# Editing a nanobody against an MbtH-like domain-containing protein

The starting design is a 120-residue nanobody: QWQLVESGGGLVQAGGSLRLSCTASGFSFEYSRMAWYRQTAGNEREWVAFISLKGKTKYAKSVKGRFTISRDNAKNTVYLQMNSLKPEDTAVYYCATGSVLDARYSEIHWGQGTPVTVSS

Its target is an MbtH-like domain-containing protein: MTSVFDRDDIQFQVVVNHEEQYSIWPEYKEIPQGWRAAGKSGLKKDCLAYIEEVWTDMRPLSLRQHMDKAAG

Folding the sequences together gives this model.
């Protein structure tokens, strides 16, 4: 038996939490508490490529807002 | 479970260099984004550097040009090469990880920290 996350042939969705951190989740499964749909779905590789492109700042949202204010 | 073990910290003179290592176990390192943070007493953790699954890097302005993050997926290890160290780099340095493969395990995980002291 293999994990669903080893599958390259099923639909995943990109999910995001309140600190703007991203991950993938099977499209058919209920999204875990603390996460919400980010509006992108597709095969594992497509979802991972999307995350790579849009999440370029690993800082939690709260730290990012503080640093952005300090930079002006 | 997940373990991150930082090493390489210590005492160094200003202008010197250190190389930090963070070795990971208990998860799929190749699907994990890796970062270094640092924290001084009484302050929030400050982001230092980031490396993506594909090896793209970003740096905080305060360390740009002096620090280099890299990863070795075969060794489950991320590195931080710190050159031209300044006393204001004194902090406890933390390795941080977040898998992007499974939301149940994608919240940020922290190592125990490795202290770095830069004396003038």
């Amino acid at each position: 038996m293999t994990s669903v996350f080893d599958r390259d042939d099923i639909q995943f969705q990109v999910v995001v939490n309140h600190e703007e951190q991203y991950s993938i989740w099977p499209e058919y499964k209920e999204i875990p508490q603390g996460w919400r749909a980010a509006g992108k779905s597709g095969l594992k590789k497509d979802c991972l490529a999307y995350i790579e492109e849009v999440w370029t700042d690993m800082r939690p949202l709260s730290l990012r807002q503080h640093m952005d204010k300090a930079a002006g | 479970q997940w373990q991150l073990v930082e090493s390489g910290g210590g005492l160094v003179q200003a202008g010197g260099s250190l190389r930090l290592s963070c070795t990971a176990s208990g998860f799929s390192f190749e699907y994990s984004r890796m970062a270094w943070y640092r924290q001084t007493a009484g302050n929030e953790r400050e982001w230092v550097a980031f490396i993506s699954l594909k090896g793209k890097t970003k740096y905080a302005k305060s360390v740009k040009g002096r620090f280099t993050i890299s990863r070795d997926n075969a060794k489950n290890t991320v590195y931080l090469q710190m050159n031209s160290l300044k006393p204001e780099d004194t902090a406890v340095y933390y390795c941080a990880t977040g898998s992007v493969l499974d939301a149940r395990y994608s919240e940020i995980h922290w190592g125990q920290g490795t202290p770095v002291t830069v004396s003038s």

All structures and binding changes here are computed, not measured. Numbering is sequential along each chain, and edited residues always belong to the binder.

The binder's CDR3 lies along a target strand, making backbone hydrogen bonds to target Ser23 and Ile24 and resting against target Phe5, Trp25 and Trp35. CDR1 and CDR2 cover target Leu48 and Glu52, on a helix, and the following loop through Trp55, Thr56 and Met58.

## 1. Gly98 to Phe

Changing Gly98 to Phe in CDR3 gives a large predicted gain. Glycine only grazes target Met58, whereas the ring packs against target Gln21 and Trp55, probably filling unused space. This candidate becomes the parent sequence.

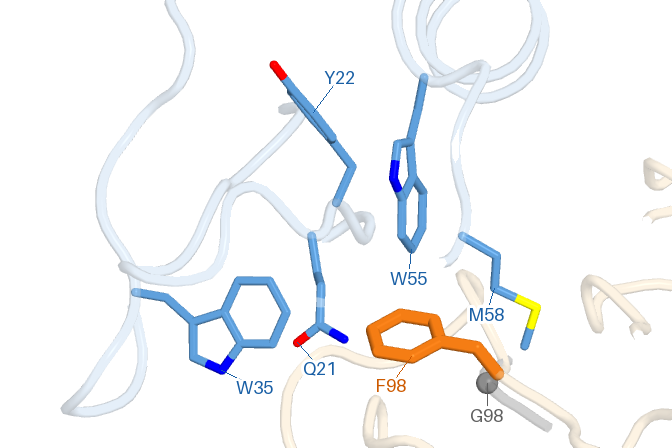
Gly98 to Phe near target Gln21 and Trp55, with the old residue gray, the new one orange and the target blue. Throughout, dashed lines are the polar contacts of just the one model drawn; some don't hold up in repeat predictions, and the text doesn't count them.

## 2. Leu53 to His, Ala103 to Asp

Leu53 to His in CDR2 with Ala103 to Asp in CDR3 is strongly disfavored by the calculation. No reliable pose emerges. Leu53 is peripheral, but Ala103 sits against target Trp35 and bonds through its backbone to target Ser23, Ile24 and Trp35. Burying a charge there may be costly.

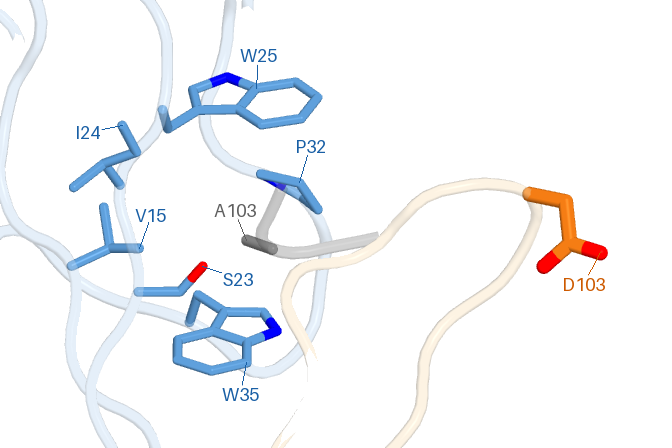
Ala103 to Asp, overlaid on the earlier pose, near target Ser23 and Trp35.

## 3. Phe50 to Pro, Ser52 to Leu, Ala103 to Ile

With Phe50 to Pro, Ser52 to Leu and Ala103 to Ile, computed binding goes down sharply. In CDR2, Pro50 still meets target Met58, but Leu52 loses serine's hydrogen bond to target Glu52. Ile103 packs more widely while losing its backbone bonds, apparently a poor exchange.

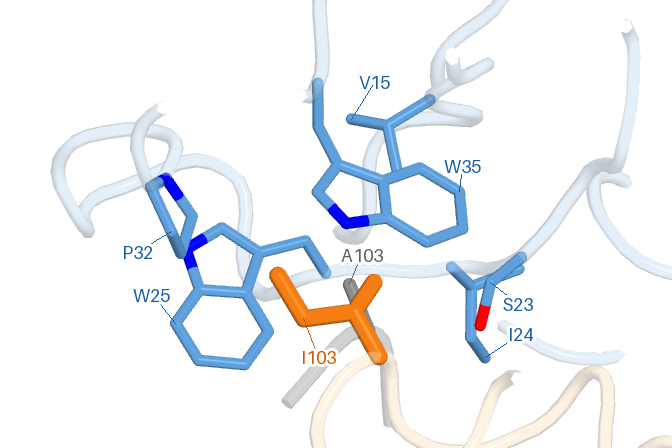
Ala103 to Ile among target Trp25, Pro32 and Trp35.

## 4. Phe50 to Glu

Phe50 to Glu leaves predicted binding about the same, and is not kept. Packing on target Met58 gives way to a hydrogen bond with its backbone, perhaps offset by repulsion from nearby target Asp57.

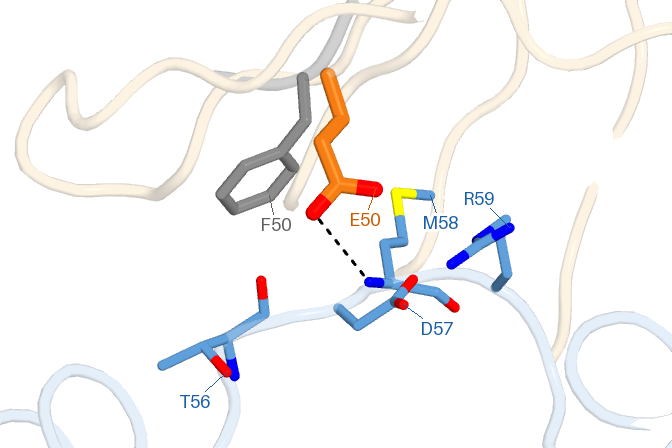
Phe50 to Glu beside target Asp57 and Met58.

## 5. Ser52 to His

The Ser52 to His candidate is predicted to bind more weakly. Histidine touches target Glu52 without serine's hydrogen bond, and binder Lys54 loses contact with that glutamate. The small hydroxyl seems to fit better.

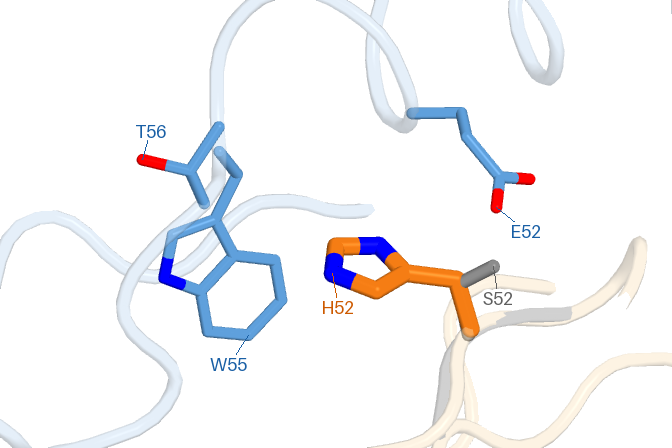
Ser52 to His beside target Glu52.

## 6. Arg33 to Tyr, Phe98 to His, Arg104 to Pro

Combining Arg33 to Tyr, Phe98 to His and Arg104 to Pro brings a large predicted loss. In CDR1, Tyr33 trades a hydrogen bond to the target Trp55 backbone for one to target Glu52. His98 adds a bond to the target Tyr22 backbone, and Pro104 meets target Trp25 and Pro32. However, binder Ala103 loses its bonds to target Ile24 and Trp35, suggesting a distorted CDR3.

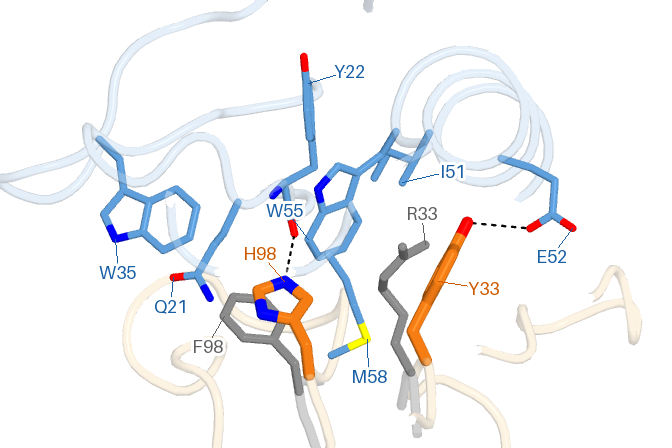
Arg33 to Tyr and Phe98 to His near target Tyr22, Glu52 and Trp55.

## 7. Arg33 to Ile, Phe98 to Tyr, Leu101 to Pro

Arg33 to Ile, Phe98 to Tyr and Leu101 to Pro together are far inferior by the score. The original residues contact target Trp55, Gln21 and Phe5. Proline might strain CDR3, but the new pose is too uncertain to tell.

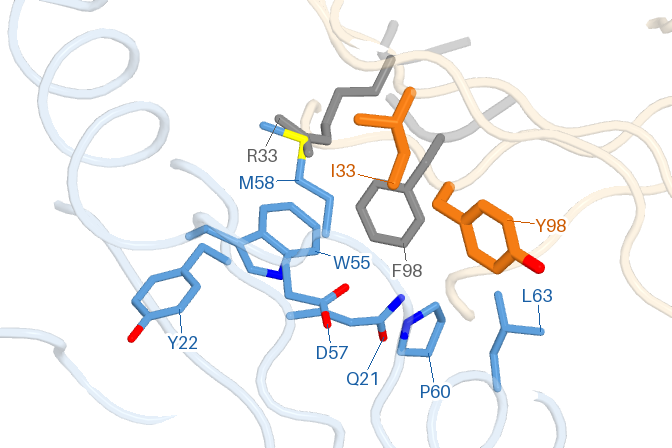
Phe98 to Tyr and Arg33 to Ile with target Gln21, Trp55 and Met58.

## 8. Arg33 to Ile, Ser106 to Leu

The calculation strongly disfavors Arg33 to Ile with Ser106 to Leu. Both new side chains find packing partners, but position 33 loses its hydrogen bond to target Trp55, and position 106, in CDR3, its bond to target Ser23. Binder Ala103 also stops pairing with target Ile24.

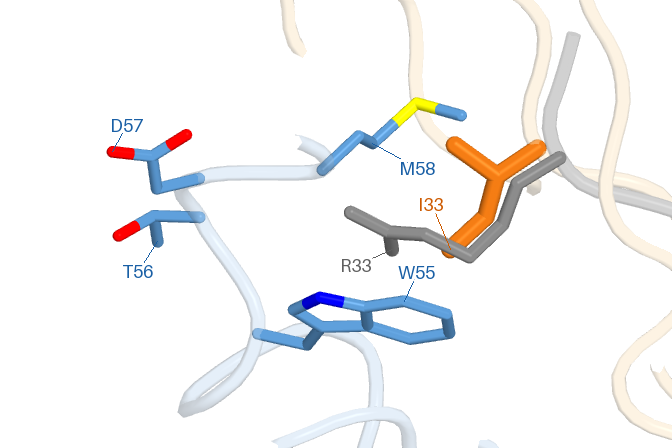
Arg33 to Ile beside target Trp55 and Met58.

## 9. Thr97 to Trp, Ser106 to Met

Computed binding falls steeply for Thr97 to Trp with Ser106 to Met. Thr97 only brushes target Met58, while Ser106 bonds to target Ser23. Added bulk or the missing hydroxyl could matter, though no dependable pose is available to check.

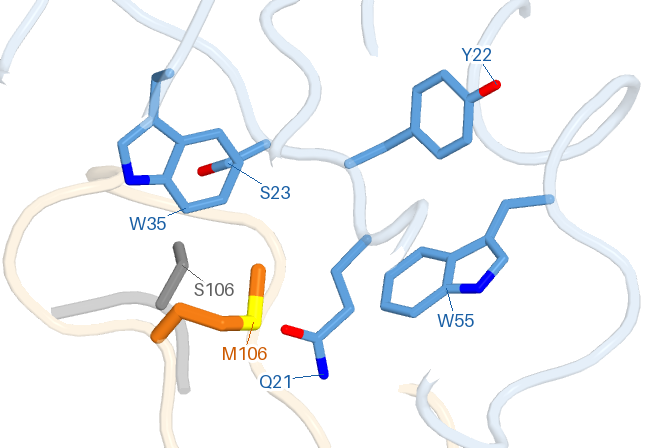
Ser106 to Met with target Ser23 and Trp35.

## 10. Arg33 to Ile, Leu101 to Tyr, Ala103 to Phe

A candidate carrying Arg33 to Ile, Leu101 to Tyr and Ala103 to Phe is predicted to bind far more weakly. Its placement is uncertain. Aromatic rings may crowd the sites where leucine meets target Phe5 and alanine meets target Trp35.

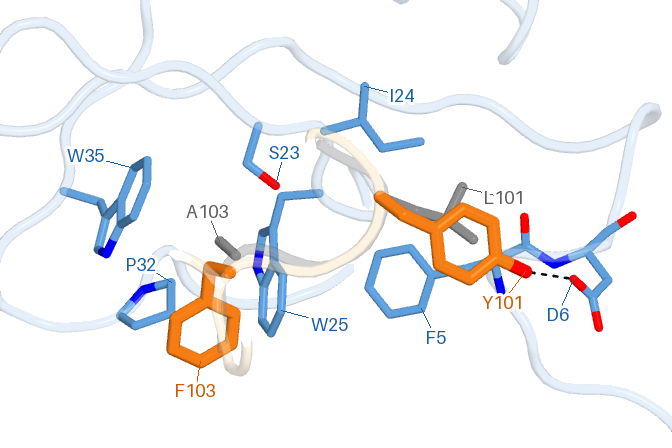
Ala103 to Phe and Leu101 to Tyr with target Phe5 and Trp35.

## 11. Arg33 to Tyr, Ser106 to Lys, Ile108 to Leu

Arg33 to Tyr, Ser106 to Lys and Ile108 to Leu produce a large predicted loss. Tyr33 packs against target Ile51, Trp55 and Met58, and Leu108 reaches target Pro60. That apparently cannot compensate for the lost hydrogen bonds to target Ser23 and Trp55.

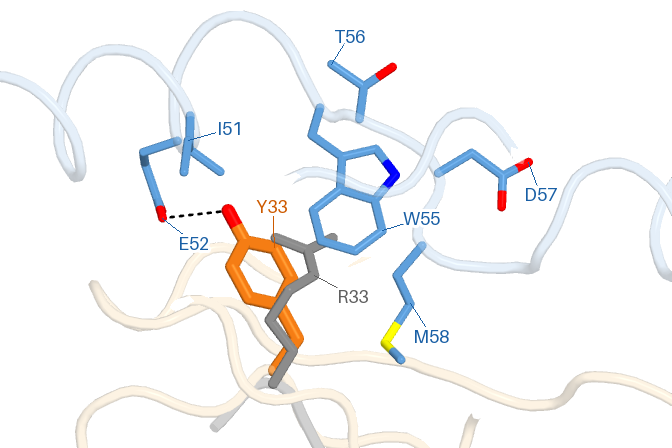
Arg33 to Tyr among target Ile51, Trp55 and Met58.

## 12. Arg33 to Ser, Phe50 to Ile

Pairing Arg33 to Ser with Phe50 to Ile is inferior by the score. Ile50 contacts target Met58 and Arg59, but serine gives up both the bond and the packing with target Trp55, probably being too small to cover it.

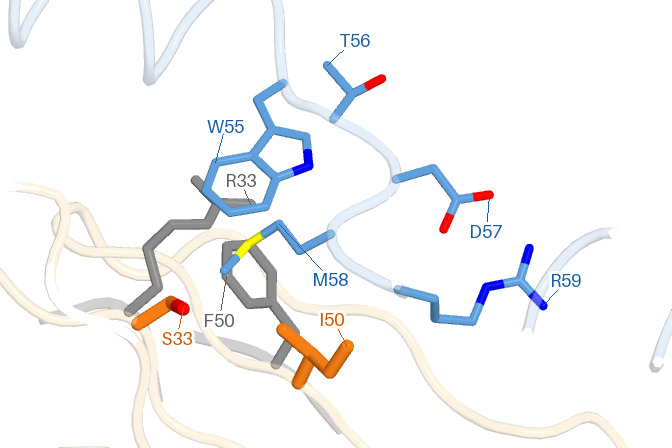
Arg33 to Ser and Phe50 to Ile near target Trp55, Met58 and Arg59.

## 13. Arg33 to Val, Phe50 to Glu

Pairing Arg33 to Val with Phe50 to Glu is favored by the calculation. Valine loses arginine's hydrogen bond but packs on target Trp55 and Met58, while Glu50 bonds to the target Met58 backbone. Framework Tyr37 also gains contact with target Leu63. Since Glu50 alone is neutral, valine seems to help, by itself or in partnership. Both edits join the parent sequence.

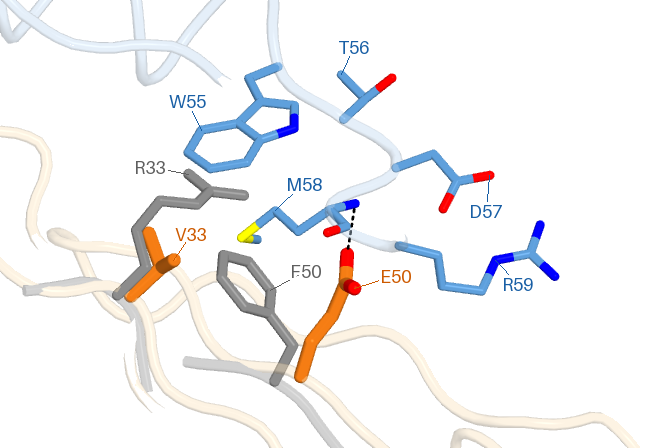
Arg33 to Val and Phe50 to Glu near target Trp55, Asp57 and Met58.

## 14. Asp102 to Ile, Ala103 to Ile, Arg104 to Trp

After Asp102 to Ile, Ala103 to Ile and Arg104 to Trp, computed binding goes far down. Ile102 shifts from target Phe5 toward target Trp25 and Trp35, positions 103 and 104 disengage, and binder Ser106 loses its bond to target Ser23. The loop appears to rearrange.

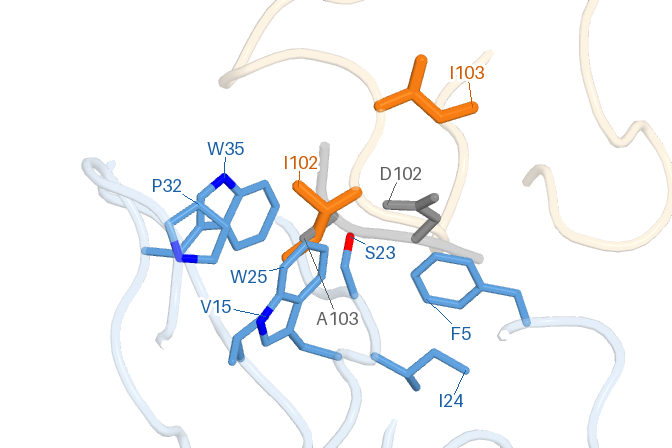
Asp102 to Ile and Ala103 to Ile with target Phe5, Trp25 and Trp35.

## 15. Ser106 to Phe

Ser106 to Phe alone causes a large predicted loss. Contact with target Trp35 survives, but the hydrogen bond to target Ser23 does not. This single edit is the clearest evidence that a small hydroxyl suits the position.

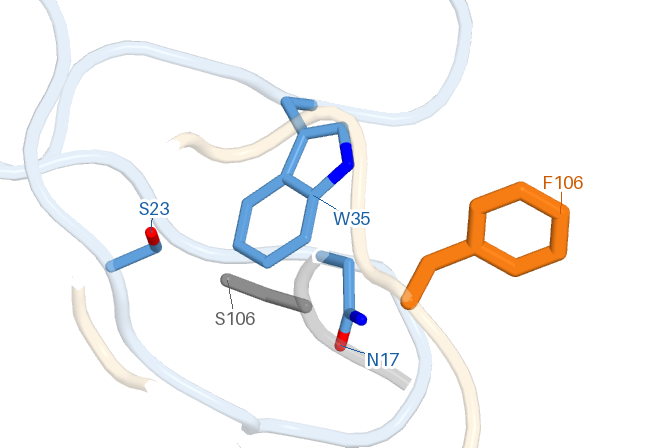
Ser106 to Phe beside target Ser23 and Trp35.

## 16. Lys56 to Arg, Lys58 to Arg, Glu107 to Arg

With Lys56 to Arg, Lys58 to Arg and Glu107 to Arg, the nanobody is predicted to bind more tightly. In CDR2, where Lys56 hardly reaches, Arg56 forms a salt bridge with target Glu52 and bonds to the backbones of target Glu52 and Trp55. Arg58 trades a bond to the target Thr56 backbone for a salt bridge with target Asp57, despite nearby target Arg59. Position 107 makes no lasting contact either way, so the new charge pairs are the likelier cause. All three edits are carried forward.

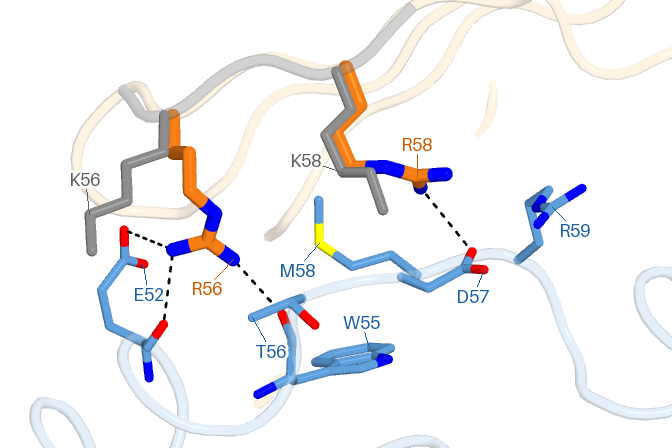
Lys56 to Arg and Lys58 to Arg near target Glu52 and Asp57.

## 17. Ser52 to Arg, Ser106 to Phe

Ser52 to Arg plus Ser106 to Phe is far inferior by the score. Arg52 gains a salt bridge with target Glu52, but Phe106 again loses the bond to target Ser23, and binder Val33 leaves target Trp55. Phe106 could explain the drop by itself, so arginine's effect is unresolved.

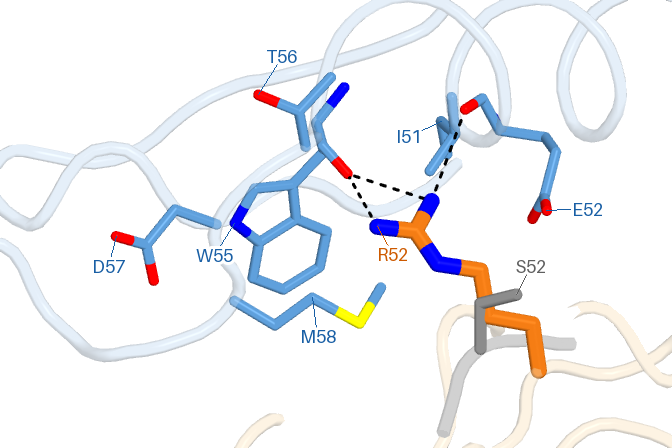
Ser52 to Arg near target Glu52, Trp55 and Met58.

## 18. Glu30 to Arg

Glu30 to Arg leaves computed binding essentially unchanged. Neither side chain engages the target steadily from this CDR1 position, and the parent sequence stays.

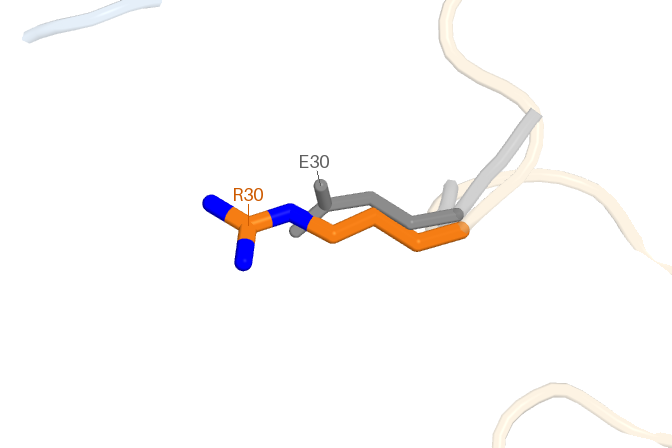
Glu30 to Arg, with no target residue close enough to draw.

## 19. Val100 to Gln, Asp102 to Phe

Val100 to Gln with Asp102 to Phe is heavily disfavored by the calculation. Gln100 keeps the backbone bonds to target Ser23 and Ile24, Phe102 adds contacts with target Trp25 and Ser23, and binder Ser52 loses touch with target Met58. These contacts do not explain so large a drop.

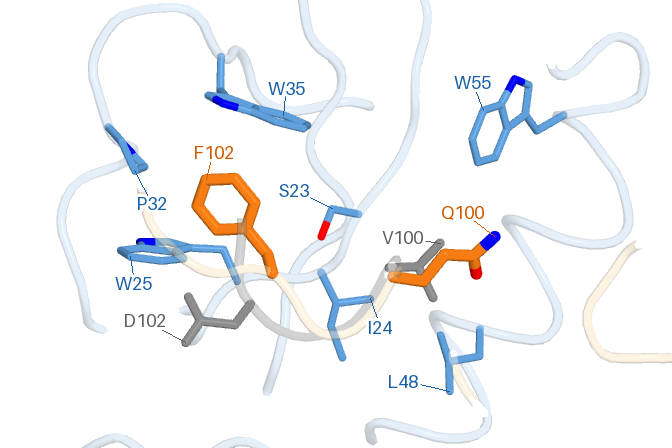
Val100 to Gln and Asp102 to Phe near target Ser23, Trp25 and Trp55.

## What this target wants from a binder

The best design is candidate 16: QWQLVESGGGLVQAGGSLRLSCTASGFSFEYSVMAWYRQTAGNEREWVAEISLKGRTRYAKSVKGRFTISRDNAKNTVYLQMNSLKPEDTAVYYCATFSVLDARYSRIHWGQGTPVTVSS

It carries Arg33 to Val, Phe50 to Glu, Lys56 to Arg, Lys58 to Arg, Gly98 to Phe and Glu107 to Arg. Its interface is confidently modelled, with a large predicted gain over the start.

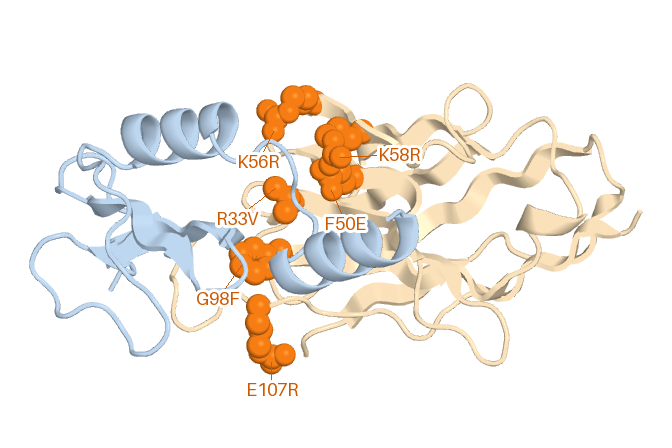
The final complex, with the target pale blue, the binder pale orange and changed side chains as orange spheres.

The predictions favor a CDR3 whose Val100 and Ala103 backbones pair with the target strand, with a small hydroxyl at 106 for target Ser23 and an aromatic ring at 98 against target Gln21 and Trp55. They also favor compact, hydrophobic Val33 alongside Glu50 over target Trp55 and Met58, and arginines at 56 and 58 facing target Glu52 and Asp57.

They argue against larger residues at binder positions 52 and 106, and against remodelling 100 to 104, although that stretch is only edited in combinations. Extra packing repeatedly fails to rescue predicted binding when hydrogen bonds to the target strand are lost.